The target is the PTS lactose/cellobiose transporter subunit IIA from Enterococcus.

Target sequence: MSTEKIKALAFQISYVSDDASEEFRKGIESLRQKNLEKMIQHIKQGQEHLALARTLQTKLLQEDIDRLPYAINELHVVDNFCEASVLGRCGQYLLEVMEKQRMREVRRMKRRQRLEYRV

Starting minibinder, the first reference: RRTAREVVRDIIRELRQMGSAFGGAPFVVIAVVFSDDDDDDDDDDDGRLVNITITPNPDDPDDFSVSVTPIDSDDDFDAALDRVFDFYRSLRR

Structure prediction before any mutation:
């Protein structure tokens, strides 16, 4: 792969990782506003961006990165991807938290309905 | 099904791969975790909520301190969510 193509790939990984991070931030902000539907949409969109970034990073890591110190130094590609991965992991944990709270409320409502129905 | 130890281990692994990317700011997450006891067959056991904070040691960037705090009330959850949001805001570029 040419030097210019590797540089373009590195920029793309940075852009897509930033997009993922921004979507995960929007997901957390949506949760603060009690909008679970928007949170789910943003976290899923962030996960799609992160999956693309992961694919592109795998492709980049097949190159001899020591021969391209410009790409390593300029872009912080690994840092941006790792940030997006950590934000995505935190976001996925929050999805699990919200599902747990929803299921807890559903079980509480069903227990009340059973008690009322038995009478 | 994951324990608090497994969550912490996975996050620290990723932080070590990043090096000093976050400039020493604490990482804050809210998670559902389960105990290490695999003999619990209670179908109503959907885990417990914790706030996990992972703080890099300023004197040794490969060393982290860990705080795992239960979330037992709506007030605890709201406070933990505020801390998570503050963490996300600290990642400004």
């Amino acid at each position: 792969m040419s030097t210019e193509k590797i540089k373009a790939l590195a920029f793309q990984i940075s852009y897509v990782s930033d997009d993922a991070s921004e979507e995960f931030r929007k997901g957390i902000e949506s949760l603060r506003q009690k909008n679970l539907e928007k949170m789910i949409q943003h976290i899923k969109q962030g996960q799609e961006h992160l999956a693309l970034a992961r694919t592109l990073q795998t492709k980049l890591l097949q190159e001899d990165i020591d021969r391209l110190p410009y790409a390593i130094n300029e872009l912080h590609v690994v840092d941006n991807f790792c940030e997006a991965s950590v934000l995505g992991r935190c976001g996925q944990y929050l999805l699990e938290v919200m599902e747990k709270q929803r299921m807890r409320e559903v079980r509480r409502m069903k227990r009340r309905q059973r008690l009322e129905y038995r009478v | 099904r994951r324990t608090a130890r497994e969550v912490v281990r996975d996050i620290i692994r990723e932080l070590r791969q990043m090096g000093s990317a976050f400039g020493g700011a604490p990482f804050v997450v809210i998670a559902v975790v389960f105990s290490d006891d695999d003999d619990d067959d209670d179908d109503d056991d959907d885990g417990r909520l914790v706030n996990i904070t992972i703080t890099p040691n300023p004197d040794d960037p490969d060393d982290f301190s860990v705080s795992v705090t239960p979330i037992d009330s709506d007030d605890d959850f709201d406070a933990a969510l505020d801390r998570v949001f503050d963490f996300y805001r600290s990642l400004r570029r």

Every structure and binding outcome here is predicted from a computer model, not measured.

What happens when the binder takes I30→L, R48→E, Y88→F and R93→Q?

Result: A predicted loss, so the reference stays. F88 still touches target L87 and C90 but loses the tyrosine's hydrogen bond to the L87 backbone and its packing on F24, R25 and I28. Binder L30 keeps its contact with target L94, and positions 48 and 93 make no lasting contact. No single change can be blamed.

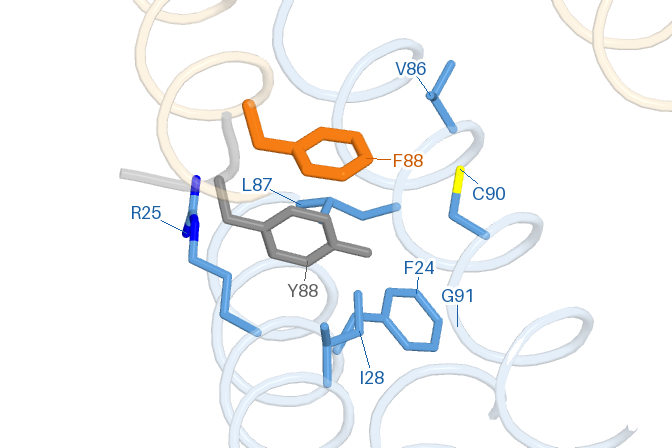
Y88→F near target F24, I28, L87 and C90, with the old side chain gray, the new one orange and target residues blue. Each close-up shows one of several predicted models, with close polar atoms joined by dashes; the discussion ignores those that don't recur across predictions.

How does the binder fare with F27→L and A31→F?

Result: The predicted loss is large, with no reliable bound structure. In the reference, binder F27 rests on target V86 and A31 on target Y93. A ring may not fit where alanine's methyl group sits, though neither change is tested alone.

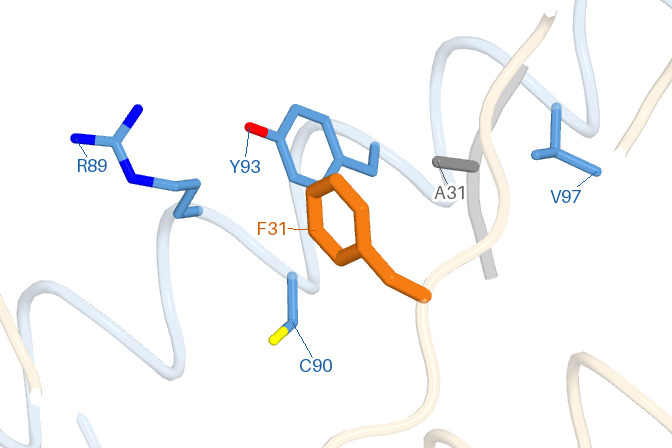
A31→F near target C90, Y93 and V97, overlaid on the reference pose.

What do D10→N, D46→A, L81→K and L91→G do together?

Result: They bring a large predicted loss, and the model cannot place the binder confidently. Alanine cannot make D46's salt bridges to target R104 and R107. The leucines packed on target L31 and R32 (from 81) and E83 and L87 (from 91), so lost hydrophobic contact may also matter.

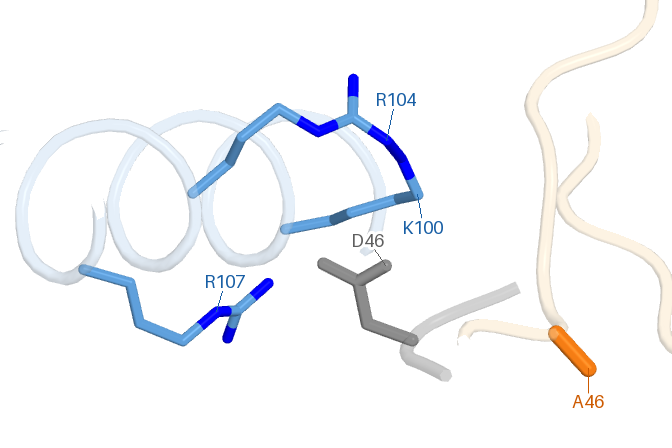
D46→A near target K100, R104 and R107, overlaid on the reference pose.

What follows from A21→R, D44→E and L49→I?

Result: A predicted gain makes this design the reference. Binder R21 keeps alanine's contact with target D79 and adds a hydrogen bond to N80 and a salt bridge to E83, a good match for this acidic patch. Binder I49 extends its packing from target V97 to K100 and Q101, while E44 has no stable partner. Positions 21 and 49 plausibly share the credit.

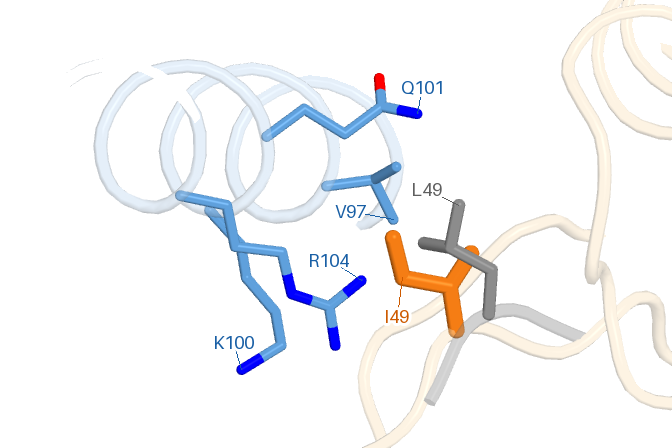
L49→I beside target V97, K100 and Q101.

How do R21→K, V29→L, D82→E and F85→Q compare?

Result: A large loss is predicted, and the pose is uncertain. Three changes are conservative, but F85→Q replaces a helix 2 ring lying on target I28, E29 and R32 with a polar amide, which probably covers that surface less well.

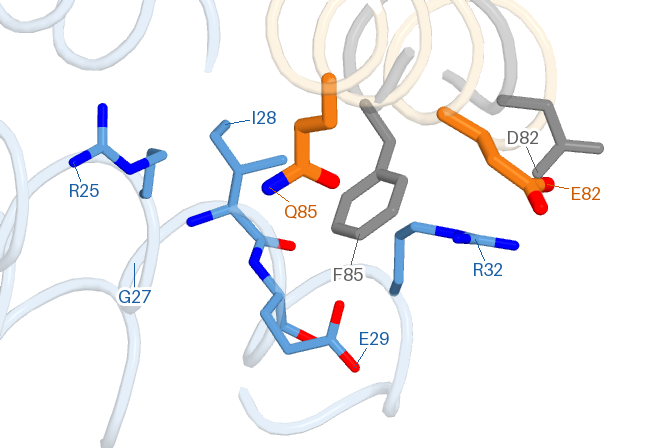
F85→Q and D82→E near target I28, E29 and R32, overlaid on the reference pose.

What about E14→R, I49→T, F77→R and R92→E?

Result: This design shows a large predicted loss and no dependable pose. E14→R puts a positive charge where the binder formed a salt bridge with target R89. F77→R puts another where a ring packed on target L94, V97 and M98. Either could be costly.

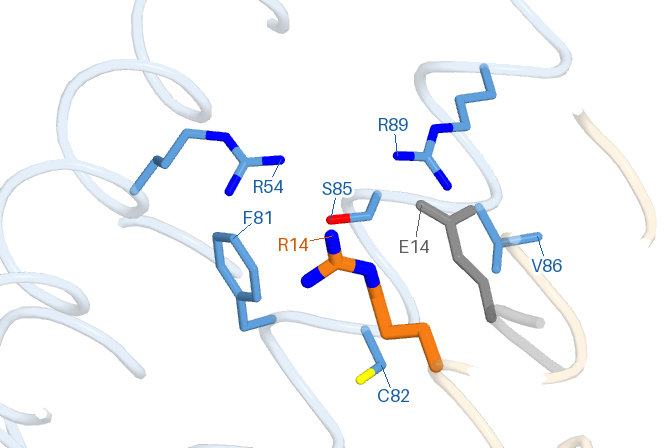
E14→R near target S85, V86 and R89.

What is the effect of R2→K and I11→V?

Result: Predicted binding is about level, and the reference stays. Binder R2 packed on target Y93 and paired with E96, whereas K2 sits near the like charge of target R89. V11, like isoleucine, only grazes the target. The R2 contacts therefore seem dispensable here.

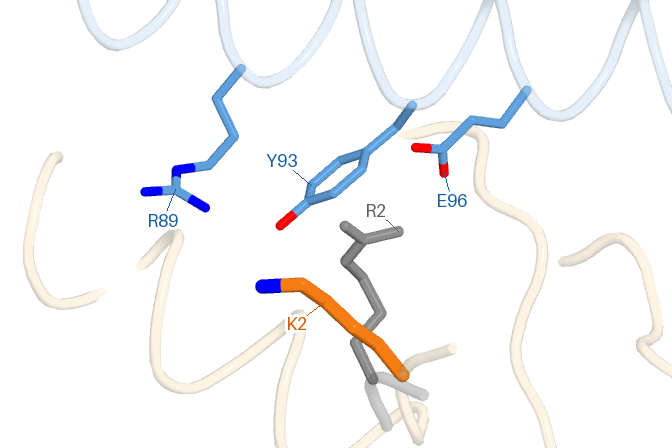
R2→K near target R89, Y93 and E96.

Where do V7→E, E14→H, F85→H and Y88→E lead?

Result: To a large predicted loss, without a trustworthy complex. Binder V7 packed on target Y93, and Y88 on a patch including F24, I28 and L87. Burying carboxylates against such surfaces is probably unfavorable, and the histidines alter two more contacts.

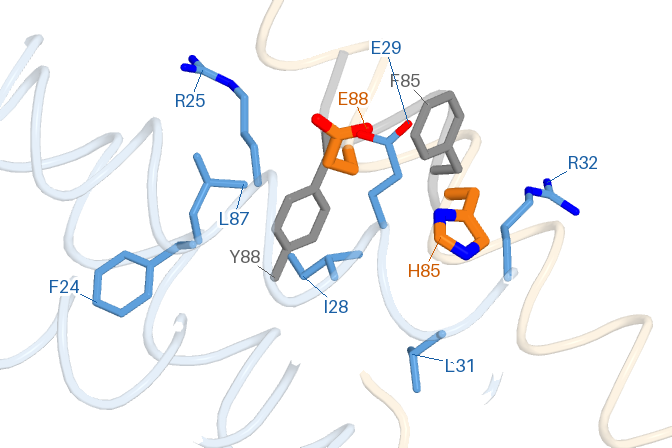
Y88→E and F85→H near target F24, I28, R32 and L87.

How does the binder respond to E14→I, R21→N, F27→K and A31→W?

Result: The model predicts a large loss and settles on no clear pose. The binder gives up the charges that paired with target R89 and E83, puts lysine where a ring met V86, and may crowd Y93. Their separate costs are unknown.

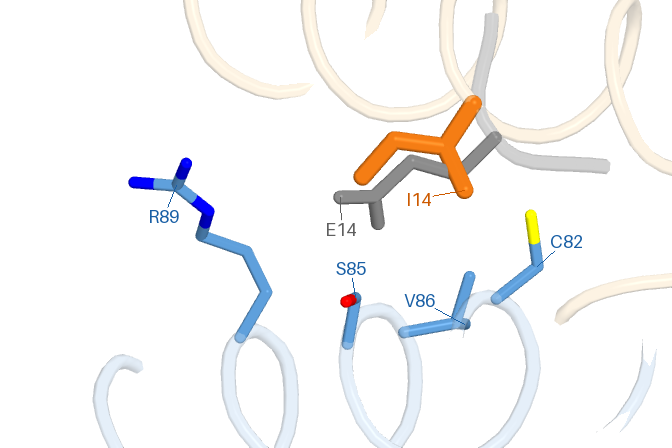
E14→I near target S85, V86 and R89.

What comes of Q17→I, A31→W, D45→E and Y88→F?

Result: The predicted loss is large, and placement is unreliable. Binder Q17 touched target C82, while D45 had no consistent contact. All three designs with a ring at binder position 31 fare this way, suggesting little room against target Y93, although each carries other changes.

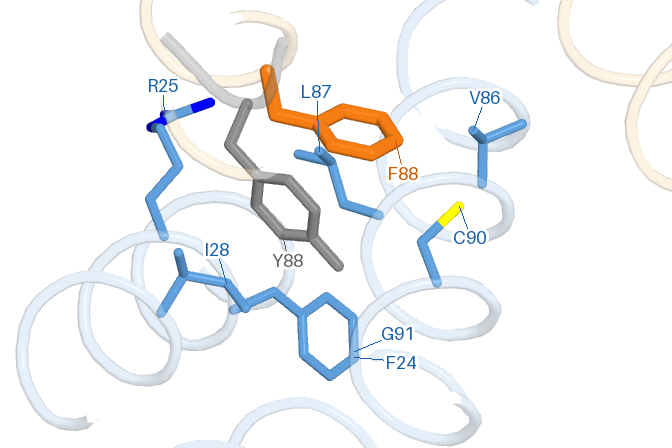
Y88→F near target F24, I28 and L87, overlaid on the reference pose.

What do E14→D and Y88→F do as a pair?

Result: The prediction is essentially unchanged, so neither is kept. Binder D14 retains the salt bridge to target R89 but loses the hydrogen bond to S85. F88 preserves the ring's packing without the hydrogen bonds to the target backbone at L87 and G91. These bonds appear optional.

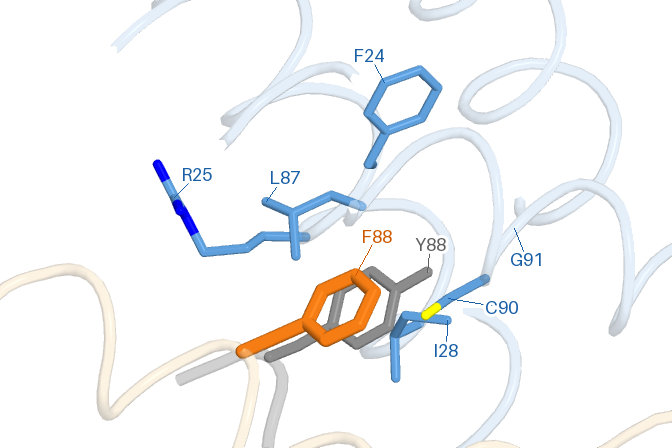
Y88→F beside target F24, I28, L87 and C90.

And E14→F, I30→M and Y88→I?

Result: No clear predicted gain or loss emerges, and the reference stands. Binder F14 trades its polar bonds for packing on target C82, S85 and V86, so an acid is not essential there. M30 still meets target L94 and V97, while I88 reaches only R25 and I28. Benefits and costs may cancel.

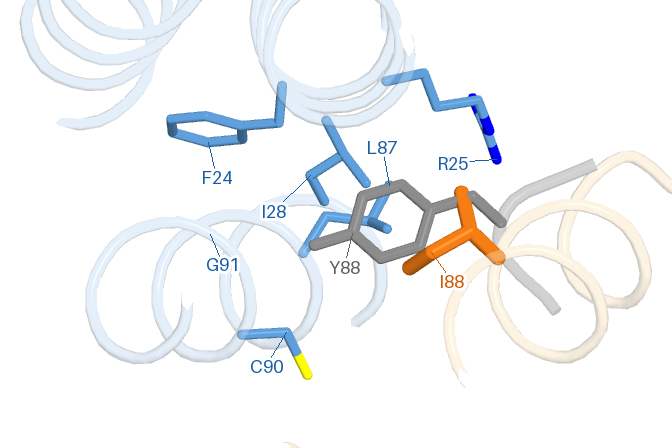
Y88→I near target R25, I28 and L87.

What happens with F27→L and L81→F?

Result: The pair gives a predicted gain and becomes the reference. Binder L81 touched only target L31, whereas F81 spans I28, L31, R32 and L94, plausibly filling a largely hydrophobic site. Position 27 shifts its contact from target V86 to C90. That F27→L is tolerated here points to A31→F as the likelier cause of their joint loss.

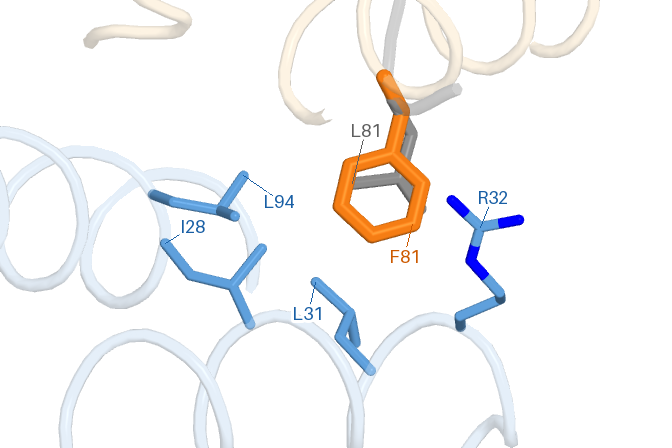
L81→F beside target I28, L31, R32 and L94.

How do I11→K, E14→P, R21→Y and F77→I perform?

Result: A large predicted loss leaves the pose unresolved. Proline may distort the binder's helix 1, lysine could repel target R89, and tyrosine cannot replace R21's salt bridge to target E83. Binder position 77 also loses the ring that met target L94 and M98.

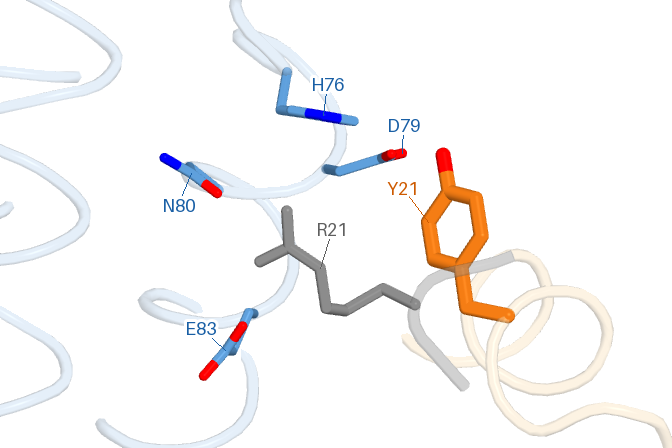
R21→Y near target D79, N80 and E83, overlaid on the reference pose.

What is the outcome of L27→F, V32→L, F81→Q and R89→K?

Result: The design suffers a large predicted loss. The binder shifts, Q81 only brushes target I28, E29 and R32, and L32 leaves target V97 and K100. Binder F27 still meets target C90, and K89 hardly reaches R25. Weaker packing at 81 and 32 is a plausible cause.

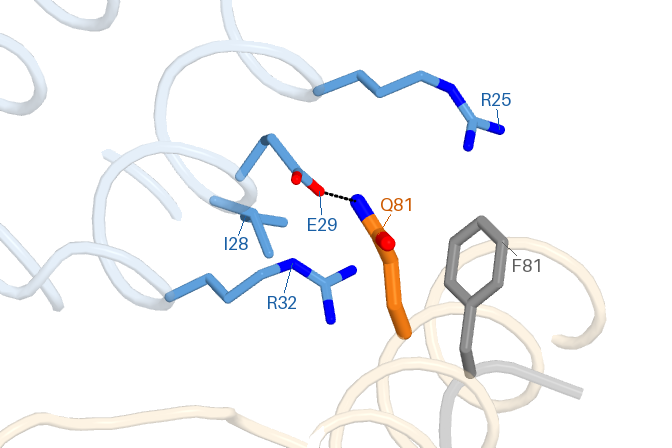
F81→Q near target I28, E29 and R32, with the old binder overlaid on the new pose.

What do D10→A, E14→D and Y88→F bring?

Result: A large predicted loss, with no convincing pose. Binder D10 forms a salt bridge with target R89 in the reference, which alanine cannot do. Since the other two changes were neutral together, D10→A is the main suspect, though that comparison used an earlier reference.

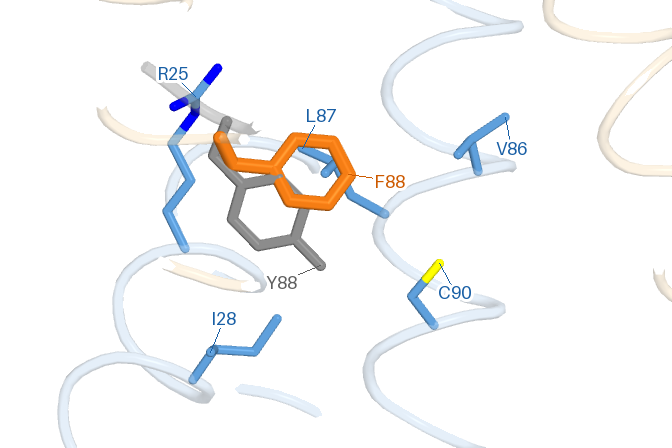
Y88→F near target R25, I28 and L87, overlaid on the reference pose.

How does the binder do with I11→L, E14→D, Y88→F and R89→D?

Result: A gain is predicted, and this design becomes the reference. Binder D89 forms a salt bridge with target R25, where arginine had no steady partner. L11 adds packing on target Y93, and F88 lies on target E83, V86, L87 and C90. D14 keeps the bonds to target S85 and R89. The new charge pair probably helps, but its share is not isolated.

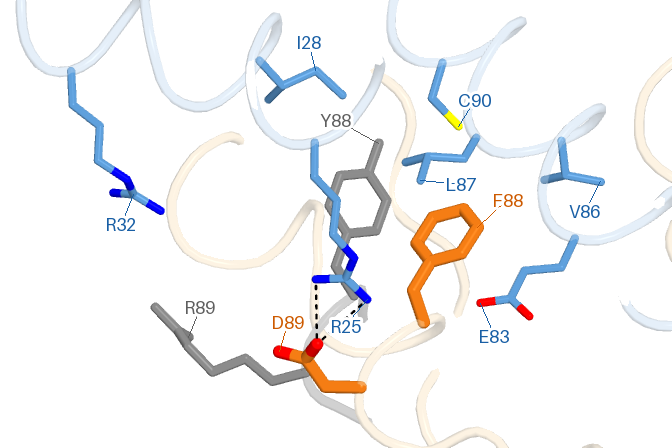
Y88→F and R89→D near target R25, V86, L87 and C90.

This design is the best overall, with a confidently modelled interface and a large predicted gain over the start. It carries I11→L, E14→D, A21→R, F27→L, D44→E, L49→I, L81→F, Y88→F and R89→D.

Final sequence: RRTAREVVRDLIRDLRQMGSRFGGAPLVVIAVVFSDDDDDDDDEDDGRIVNITITPNPDDPDDFSVSVTPIDSDDDFDAAFDRVFDFFDSLRR

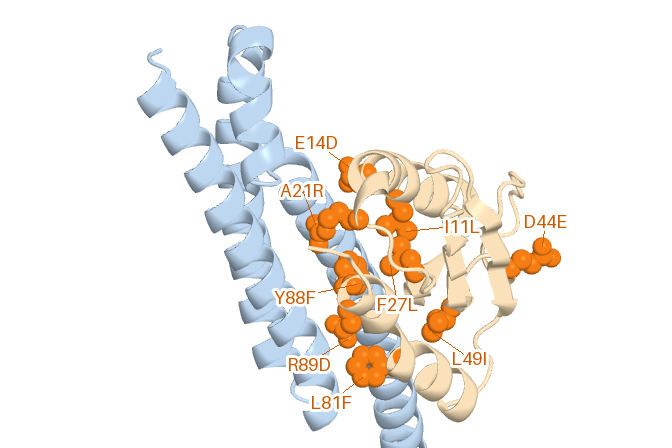
The whole final complex, with the target pale blue, the binder pale orange and side chains that differ from the start as orange spheres.

The predictions favor a binder that covers this target's hydrophobic helical surface. Phenylalanines at binder positions 77, 81, 85 and 88 meet target I28, L31, L87, C90, L94 and M98. Aliphatic side chains at binder 7, 11, 27, 29 to 32 and 49 cover target V86, Y93, L94 and V97, with position 31 best left small.

Around that core, they favor complementary charges: binder acids at 10 and 14 for target R89, at 46 for K100 and R104, and at 89 for R25, plus arginine at 21 for target D79 and E83. Binder position 14 also tolerates phenylalanine, and 88 does not need a hydroxyl.

The changes to avoid, all seen only in combinations, are rings at binder 31, polar or charged replacements for the helix 2 rings, and removal of the charges at 10, 21 or 46.